The binding site on this target, a DUF192 domain-containing protein from Actinomycetes, mixes greasy side chains with arginines and loop backbone. A binder has to cover the nonpolar patches without stranding the charged and polar groups beside them.

Target sequence: MARWRDGHGTLTVHRPGGEVCVPVELAVSYRARTRGLLGRDAVQGALLLSPAASVHTFGMRMAIDVAYLDRSLRVLAVRTMAPGRLGLPRLRSRHVLEAGAGVMAGWGLVAGVSVSVG

Starting binder, a helical minibinder of 93 residues: MEKAREVYKSLSPEEREEFAKKIRELEKIIAKSPRGRGTLKTFVKLVRKLTDGDFEEAEKFLYVLAYQQMQKGLEDPEQEEFVKKAIEELKKQ

Backbone model:
């Protein structure tokens, strides 16, 4: 995955009942990963943080959904995080997806599901 | 996580506040860092710095932090493994 750069793309969720495609913003630079969803009232899809093993929500105004991904882009866990929280690092996580609270369930993002970025 | 409860319950109110201050400092450092920077080794280095290189204090710090996470409803199976691995990393200096 050395080809990812800051920008926009499409997240594909490979769920058993069919694929779901949503817009994704890629945050791979130091500055982009520092900013995350900070200061935003809404997000139109997902934000991918890479490399990433942990998440914090300090400075957030609303709760977010977080998906932890291993290096093969399989979902390790999905959590909803309230503002002002610190998530401890997950040993196997290499990437993190962020979205609005409650949104990832609608996409079928659950542990064991794979995703791709195009 | 029973160990984390035991460690926390063994602390005086003053000791609990001292660790709470260190945990708040950790949170400030992480909040200013790029999201996703928290590898095991980087995390352990921060804990060692906040506890002035004292292994026993660093170990207590980890258990107090785990207990706090449990009280916030953030407990999960990987957290116990994470604490064990962090303690192993502390021993490597």
């Amino acid at each position: 995955m050395a080809r990812w750069r800051d920008g926009h793309g499409t997240l594909t969720v490979h769920r058993p009942g069919g694929e779901v495609c949503v817009p994704v913003e890629l945050a791979v630079s130091y500055r982009a990963r520092t900013r995350g969803l900070l200061g935003r009232d809404a997000v139109q899809g997902a934000l991918l943080l890479s490399p990433a093993a942990s998440v914090h929500t300090f400075g957030m105004r609303m709760a977010i959904d977080v998906a932890y991904l291993d290096r093969s882009l399989r979902v390790l866990a999905v959590r909803t995080m309230a503002p002002g929280r610190l998530g401890l690092p997950r040993l196997r996580s290499r990437h993190v997806l962020e979205a609005g609270a409650g949104v990832m369930a609608g996409w079928g993002l659950v542990a064991g599901v794979s995703v791709s970025v195009g | 996580m029973e160990k984390a409860r035991e460690v926390y319950k063994s602390l005086s109110p003053e000791e609990r506040e001292e660790f709470a201050k260190k945990i708040r400092e950790l949170e400030k450092i992480i909040a200013k860092s790029p999201r996703g920077r928290g590898t095991l080794k980087t995390f352990v280095k921060l804990v060692r710095k906040l506890t002035d290189g004292d292994f026993e204090e660093a170990e207590k710090f980890l258990y107090v932090l785990a207990y706090q996470q449990m009280q916030k409803g953030l407990e999960d199976p990987e957290q116990e493994e994470f604490v064990k691995k962090a303690i192993e990393e502390l021993k490597k200096q």

All structures and outcomes here were computed rather than measured, with each edit's effect inferred from the modelled interface. Each variant was built on, and compared with, the best design so far, called the incumbent.

## Variant 1: Lys72 and Glu81

Lys72→Glu + Glu81→Tyr came out ahead in the prediction and became the incumbent. Lys72, in helix 4, had no steady partner, whereas Glu72 formed a salt bridge with target Arg85. In helix 5, Tyr81 lay against target Leu91 as the glutamate had. The new charge pair is a plausible cause, though the edits were made together.

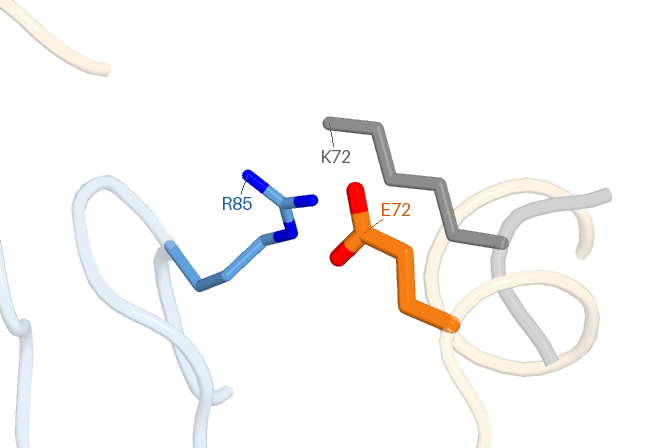
Lys72→Glu beside target Arg85, with the old side chain gray, the new one orange and target residues blue. Each close-up shows one of several predicted models, with close polar atoms joined by dashes; the text goes by what most predictions agree on, which may be fewer bonds.

## Variant 2: Glu27, Tyr81 and Phe82

With Glu27→Lys + Tyr81→Glu + Phe82→Trp, predicted binding was much stronger, and all three edits were carried forward. In helix 5, Trp82 kept phenylalanine's contact with target Leu88 and Leu91 and added a hydrogen bond to the target's Pro89 backbone, which an indole NH can make and a phenyl ring cannot. Lys27, in helix 2, still touched target Phe58 but left Leu86, while the restored Glu81 stayed on target Leu91. No single edit can take the credit.

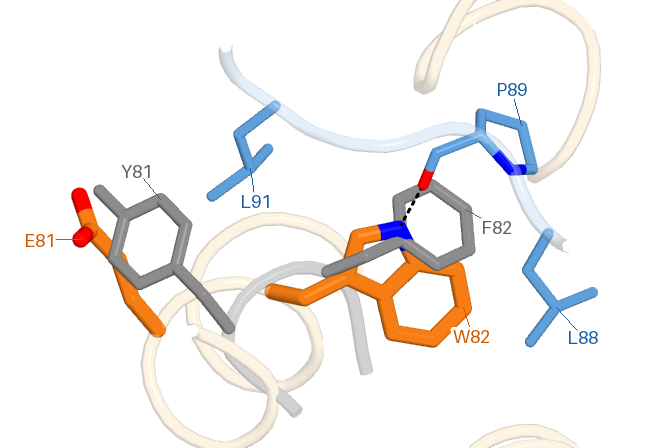
Phe82→Trp and Tyr81→Glu with target Leu88, Pro89 and Leu91.

## Variant 3: Phe43

Phe43→Gly fell far behind in the prediction and was dropped. The ring had reached from helix 3 to target Leu88 and Pro89, and without it the binder could not be placed reliably. Glycine probably both emptied a hydrophobic contact and loosened the helix.

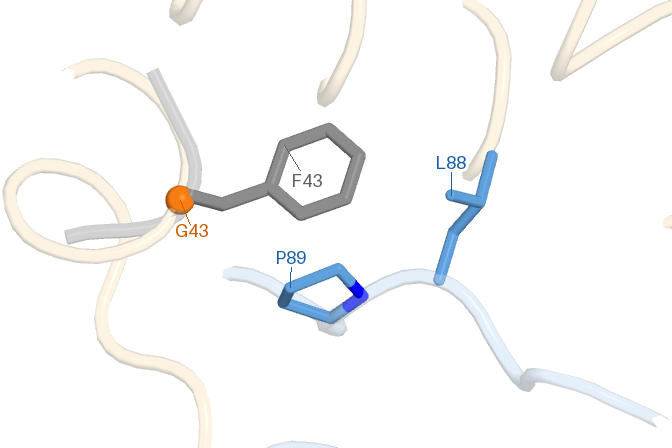
Phe43→Gly near target Leu88 and Pro89.

## Variant 4: Gln69 and Glu81

Gln69→Tyr + Glu81→Trp was predicted to diminish binding sharply, so the incumbent stood. Gln69, in helix 4, had hydrogen-bonded to the backbone of target Leu86 and Leu88, and Glu81 had rested on target Leu91. Tyrosine may fit poorly where a slim amide met backbone, but the modelled complex was too uncertain to assign blame.

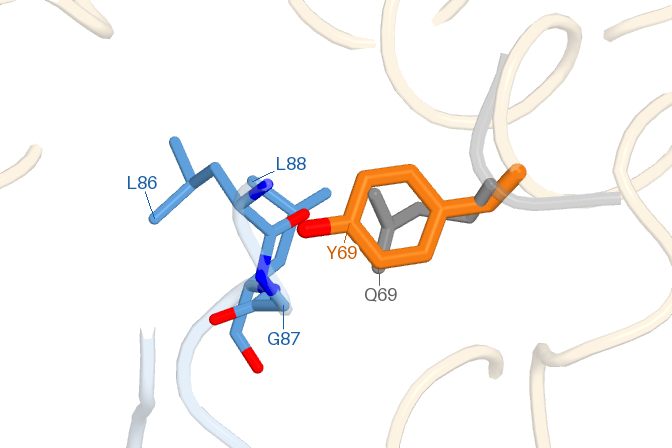
Gln69→Tyr laid onto the earlier design's pose, beside target Leu86, Gly87 and Leu88.

## Variant 5: Glu72 and Glu78

Glu72→Val + Glu78→Arg gave far weaker predicted binding and was discarded. Glu72 had paired with target Arg85, and the loop residue Glu78 with target Arg92. No dependable binding mode emerged, perhaps because valine cannot pair charges and the new arginine would face its own kind.

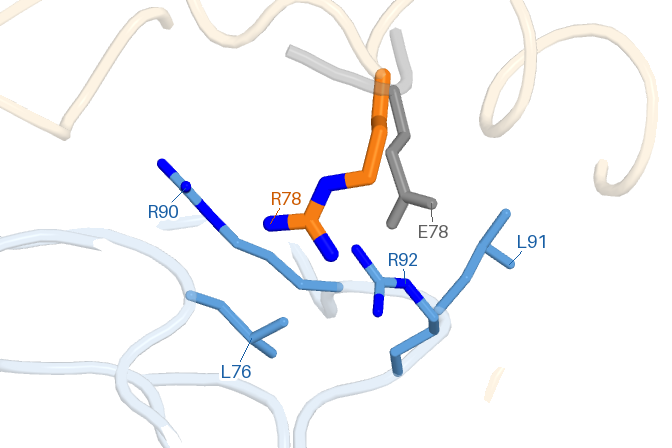
Glu78→Arg laid onto the earlier design's pose, near target Arg90, Leu91 and Arg92.

## Variant 6: Leu74

Leu74→Phe finished far behind the incumbent in the prediction. From the loop after helix 4, leucine had nestled against target Arg79 and Met81 while making a backbone hydrogen bond with target Arg90. The variant's placement was uncertain, but the loss suggests that shape matters here as well as hydrophobicity.

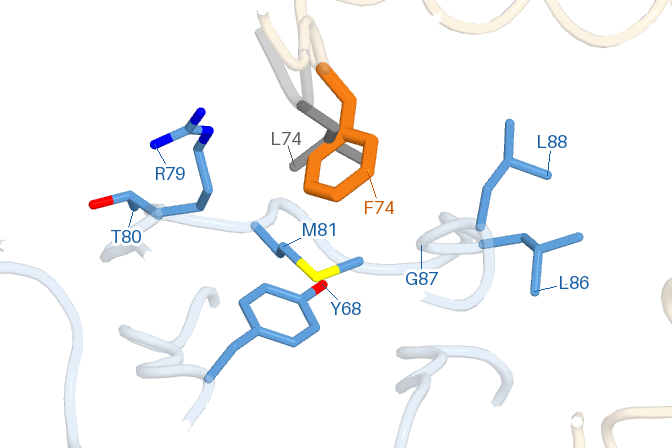
Leu74→Phe among target residues including Arg79, Thr80 and Met81.

## Variant 7: Arg35

Arg35→Gln was predicted to boost binding and became the incumbent. In the loop after helix 2, glutamine preserved the contact with target His56 and the hydrogen bond to its backbone. It gave up arginine's contacts with target Arg33 and Thr34 and a salt bridge with target Glu98. These losses do not explain the gain, although removing positive charge near the target's Arg33 may have helped.

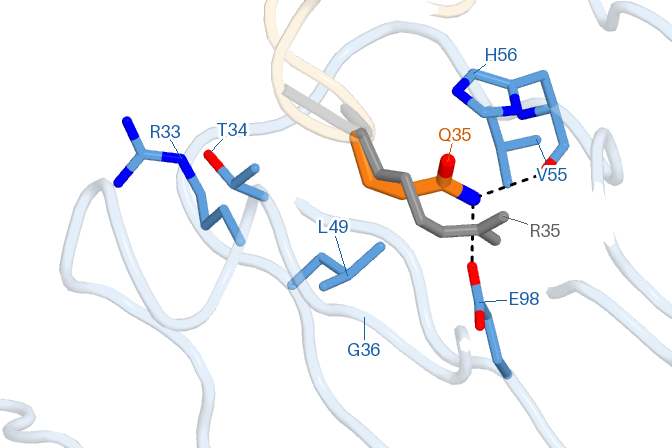
Arg35→Gln with target Arg33, Thr34, His56 and Glu98.

## Variant 8: Gly38 and Gln69

Gly38→Leu + Gln69→Leu left predicted binding much weaker and was not kept. The loop glycine had only grazed the target, while Leu38 met target Pro89 and made a backbone hydrogen bond with target Ser54. Leu69 still touched target Leu88 but could not supply glutamine's hydrogen bonds, and the binder's Glu72 lost its salt bridge. The new contacts evidently did not compensate.

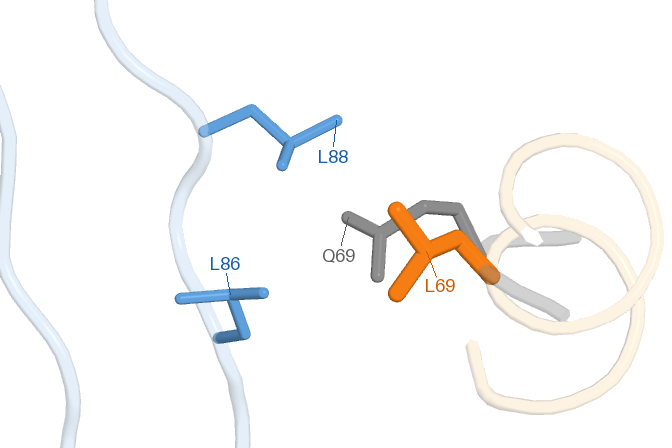
Gln69→Leu near target Leu86 and Leu88, with the old binder laid onto the new pose.

## Variant 9: Leu40 and Glu75

Leu40→Phe + Glu75→Ile trailed by a wide margin in the prediction and was set aside. In helix 3, Phe40 settled against target Leu91, which leucine had only brushed. Ile75, however, lost the glutamate's backbone hydrogen bonds with target Arg79 and Arg90 and found no steady partner. A β-branched residue may have reshaped this binder loop.

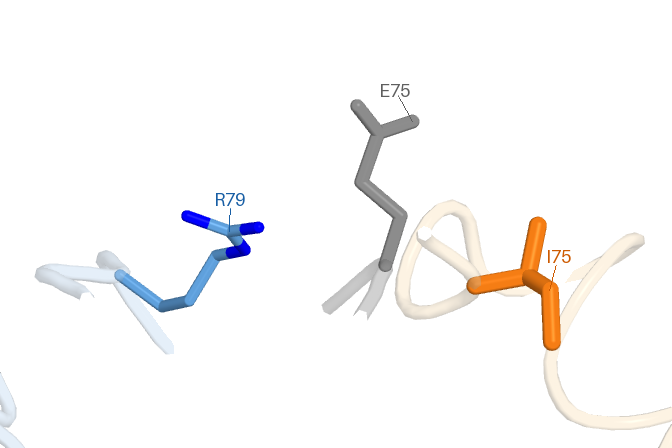
Glu75→Ile beside target Arg79.

## Variant 10: Gly36 and Trp82

For Gly36→Phe + Trp82→Phe, predicted binding weakened greatly, and the incumbent remained. The loop residue Gly36 had skimmed target Pro51 through Ser54, and the added ring made little contact either. Phe82 touched target Pro89 and Leu91 but lost tryptophan's hydrogen bond and its hold on target Leu88. Either edit could have been costly.

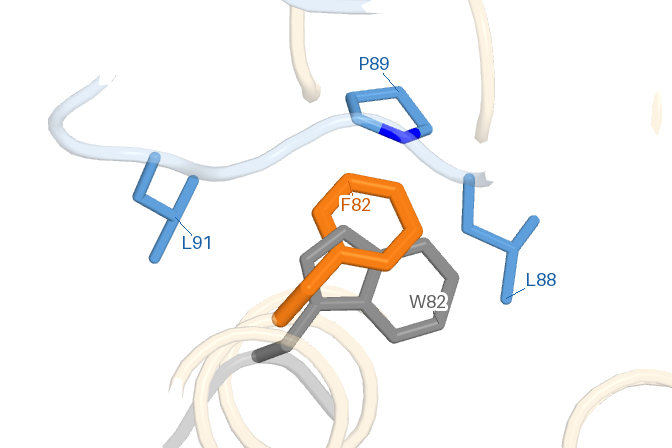
Trp82→Phe with target Leu88, Pro89 and Leu91.

## Variant 11: Gly38 and Trp82

Gly38→Leu + Trp82→Phe came out far behind in the prediction and was rejected. Leu38 leaned on target Pro89, while the binder's Phe43 lost that contact. Phe82 covered target Leu88, Pro89 and Leu91 without any hydrogen bond. This hints that tryptophan's NH is useful, though crowding by Leu38 could also account for the result.

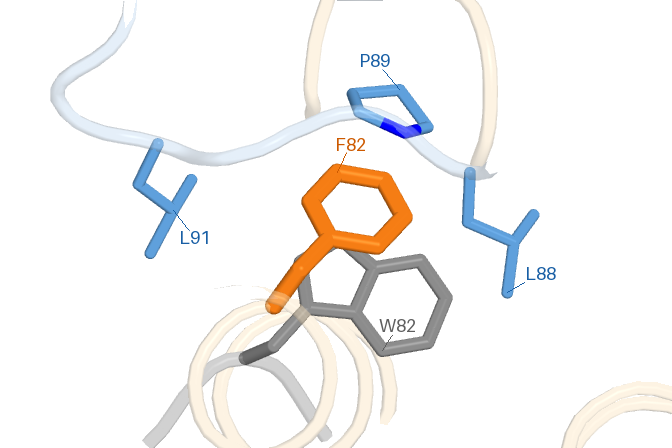
Trp82→Phe against target Leu88, Pro89 and Leu91.

## Variant 12: Phe43 and Leu74

Phe43→Met + Leu74→Ile was predicted to diminish binding greatly, and neither edit was retained. Met43 kept target Pro89 but no longer reached Leu88. Ile74 touched target Arg85 in place of Arg79 and Met81, and lost the backbone hydrogen bond with target Arg90. Both replacements were hydrophobic, so their shapes probably fitted less well.

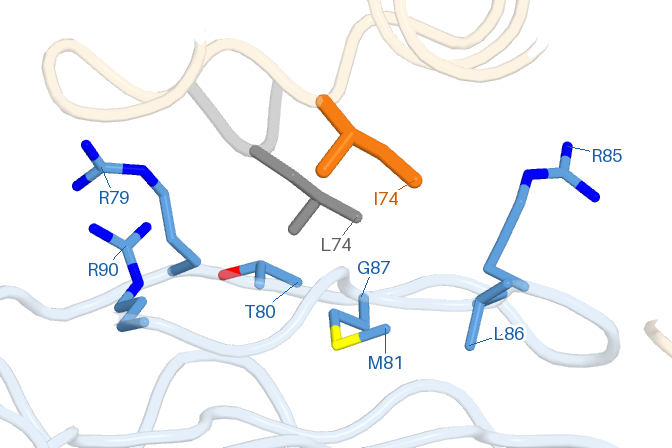
Leu74→Ile near target Arg79, Met81, Arg85 and Arg90.

## Variant 13: Gly36 and Gln69

Gly36→Phe + Gln69→Leu put the design far behind in the prediction, leaving the incumbent in place. The edits added bulk where the binder loop ran close to target Pro51 through Ser54, and removed the amide that bonded to target Leu86 and Leu88. The predicted arrangement was too unreliable to show new contacts.

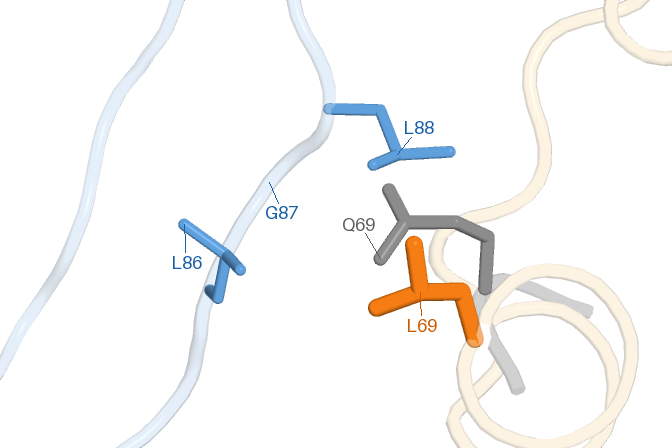
Gln69→Leu beside target Leu86, Gly87 and Leu88.

## Variant 14: Gln69

Gln69→Leu on its own made predicted binding much weaker and was dropped. Leucine retained the contact with target Leu88 but lost the hydrogen bonds to the target backbone, and the binder's Leu74 slipped off target Arg79 and Arg90. Burying backbone polar groups without a partner is costly, which may explain why every variant replacing Gln69 fared badly.

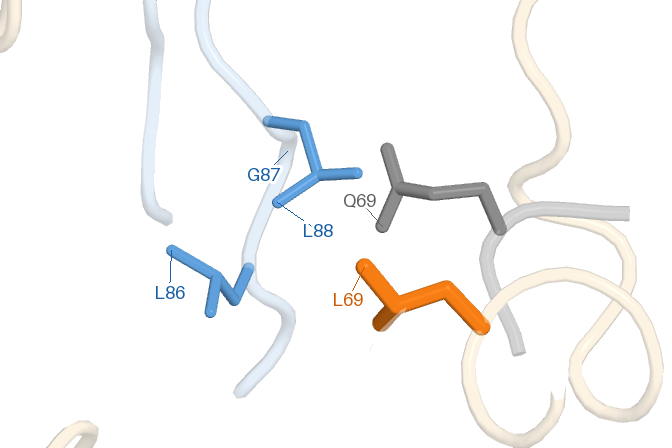
Gln69→Leu with target Leu86, Gly87 and Leu88.

## Variant 15: Leu40 and Leu74

Leu40→Ile + Leu74→Ile lagged far behind in the prediction and was discarded. No trustworthy complex was modelled. Leu40 had hardly met target Pro89 and Leu91, whereas Leu74 had been well seated on target Arg79 and Met81. Position 74 is therefore the likelier cause, though position 40 could matter to the binder's fold.

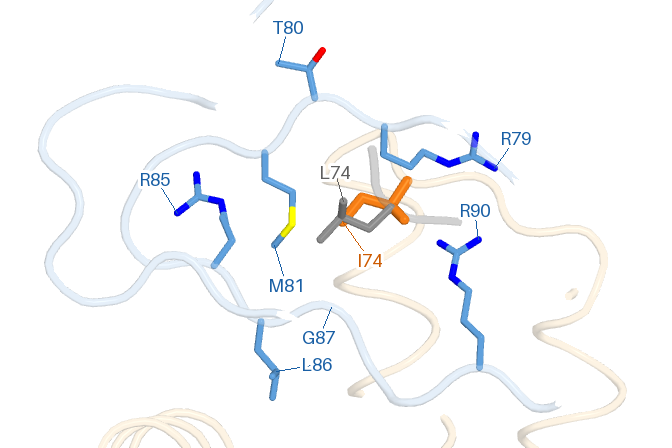
Leu74→Ile laid onto the earlier design's pose, near target Arg79, Met81 and Arg90.

## Variant 16: Gln35, Gly36 and Gly38

Gln35→Gly + Gly36→Phe + Gly38→Leu cut predicted binding sharply and was not carried forward. Gly35 lost glutamine's hold on target His56 and, like Phe36, only brushed target Tyr30 and Thr34. Leu38 gained target Leu86 and Pro89 and a backbone hydrogen bond with Ser54. The binder loop appears to have shifted, possibly because it needed its original glycines to bend.

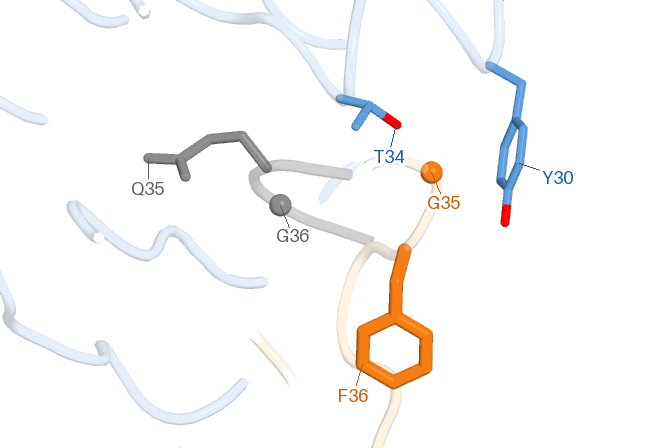
Gln35→Gly and Gly36→Phe near target Tyr30 and Thr34, with the old binder laid onto the new pose.

## Variant 17: Glu72

Under Glu72→Met, predicted binding was far weaker, and the incumbent stayed. Methionine still lay against target Arg85 but formed no salt bridge, and the binder's Lys27 lost a hydrogen bond to the backbone of target Gly84. Because this edit stood alone, it suggests that contact without negative charge is insufficient here.

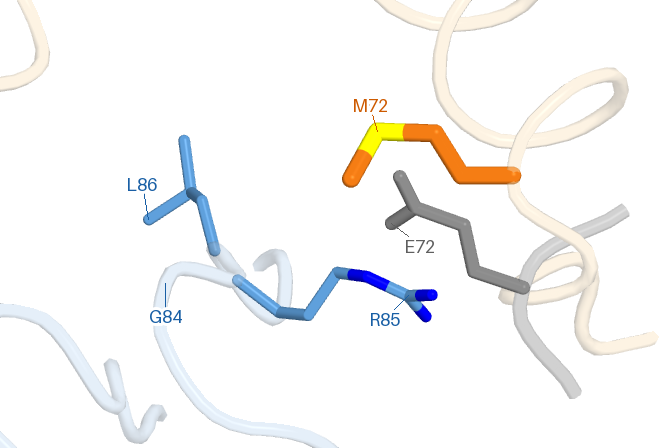
Glu72→Met beside target Gly84, Arg85 and Leu86.

## What the target wants

The best design was variant 7, carrying Glu27→Lys + Arg35→Gln + Lys72→Glu + Phe82→Trp. Its interface was modelled confidently, and its predicted binding was far stronger than that of the starting binder.

Final sequence: MEKAREVYKSLSPEEREEFAKKIRELKKIIAKSPQGRGTLKTFVKLVRKLTDGDFEEAEKFLYVLAYQQMQEGLEDPEQEEWVKKAIEELKKQ

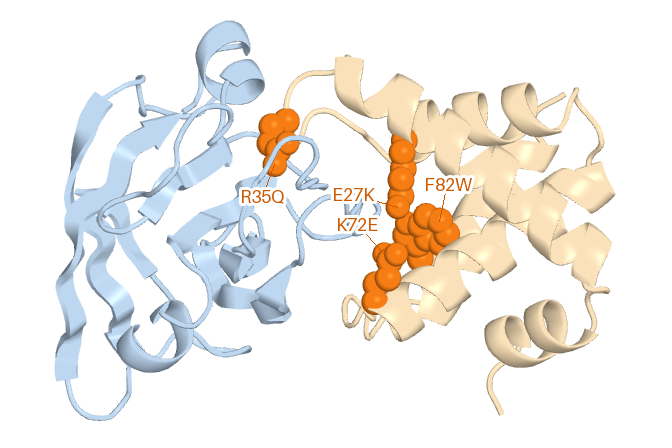
The final complex, with the target pale blue, the binder pale orange and the side chains that differ from the start as orange spheres.

The predictions favor a binder that meets the target's loop from Arg85 to Arg92 with both packing and polar partners. Single edits gave the clearest support for an aromatic ring at binder position 43, an amide at 69 for the target backbone, an acid at 72 for target Arg85, and leucine over phenylalanine at 74. They also favored glutamine over arginine at 35, beside target His56.

Combined edits, with less certainty, favored tryptophan at binder position 82 and glutamates at 75 and 78. The binder's Lys27, Ile30 and Ala31 covered target Phe58, though their separate contributions were not tested.

The predictions argue against trading the interface's hydrogen bonds and salt bridges for greasy contact, and against assuming that similar hydrophobic residues are interchangeable. Bulk at the binder's Gly36 or Gly38 also looks best avoided, although it was only tried alongside other edits.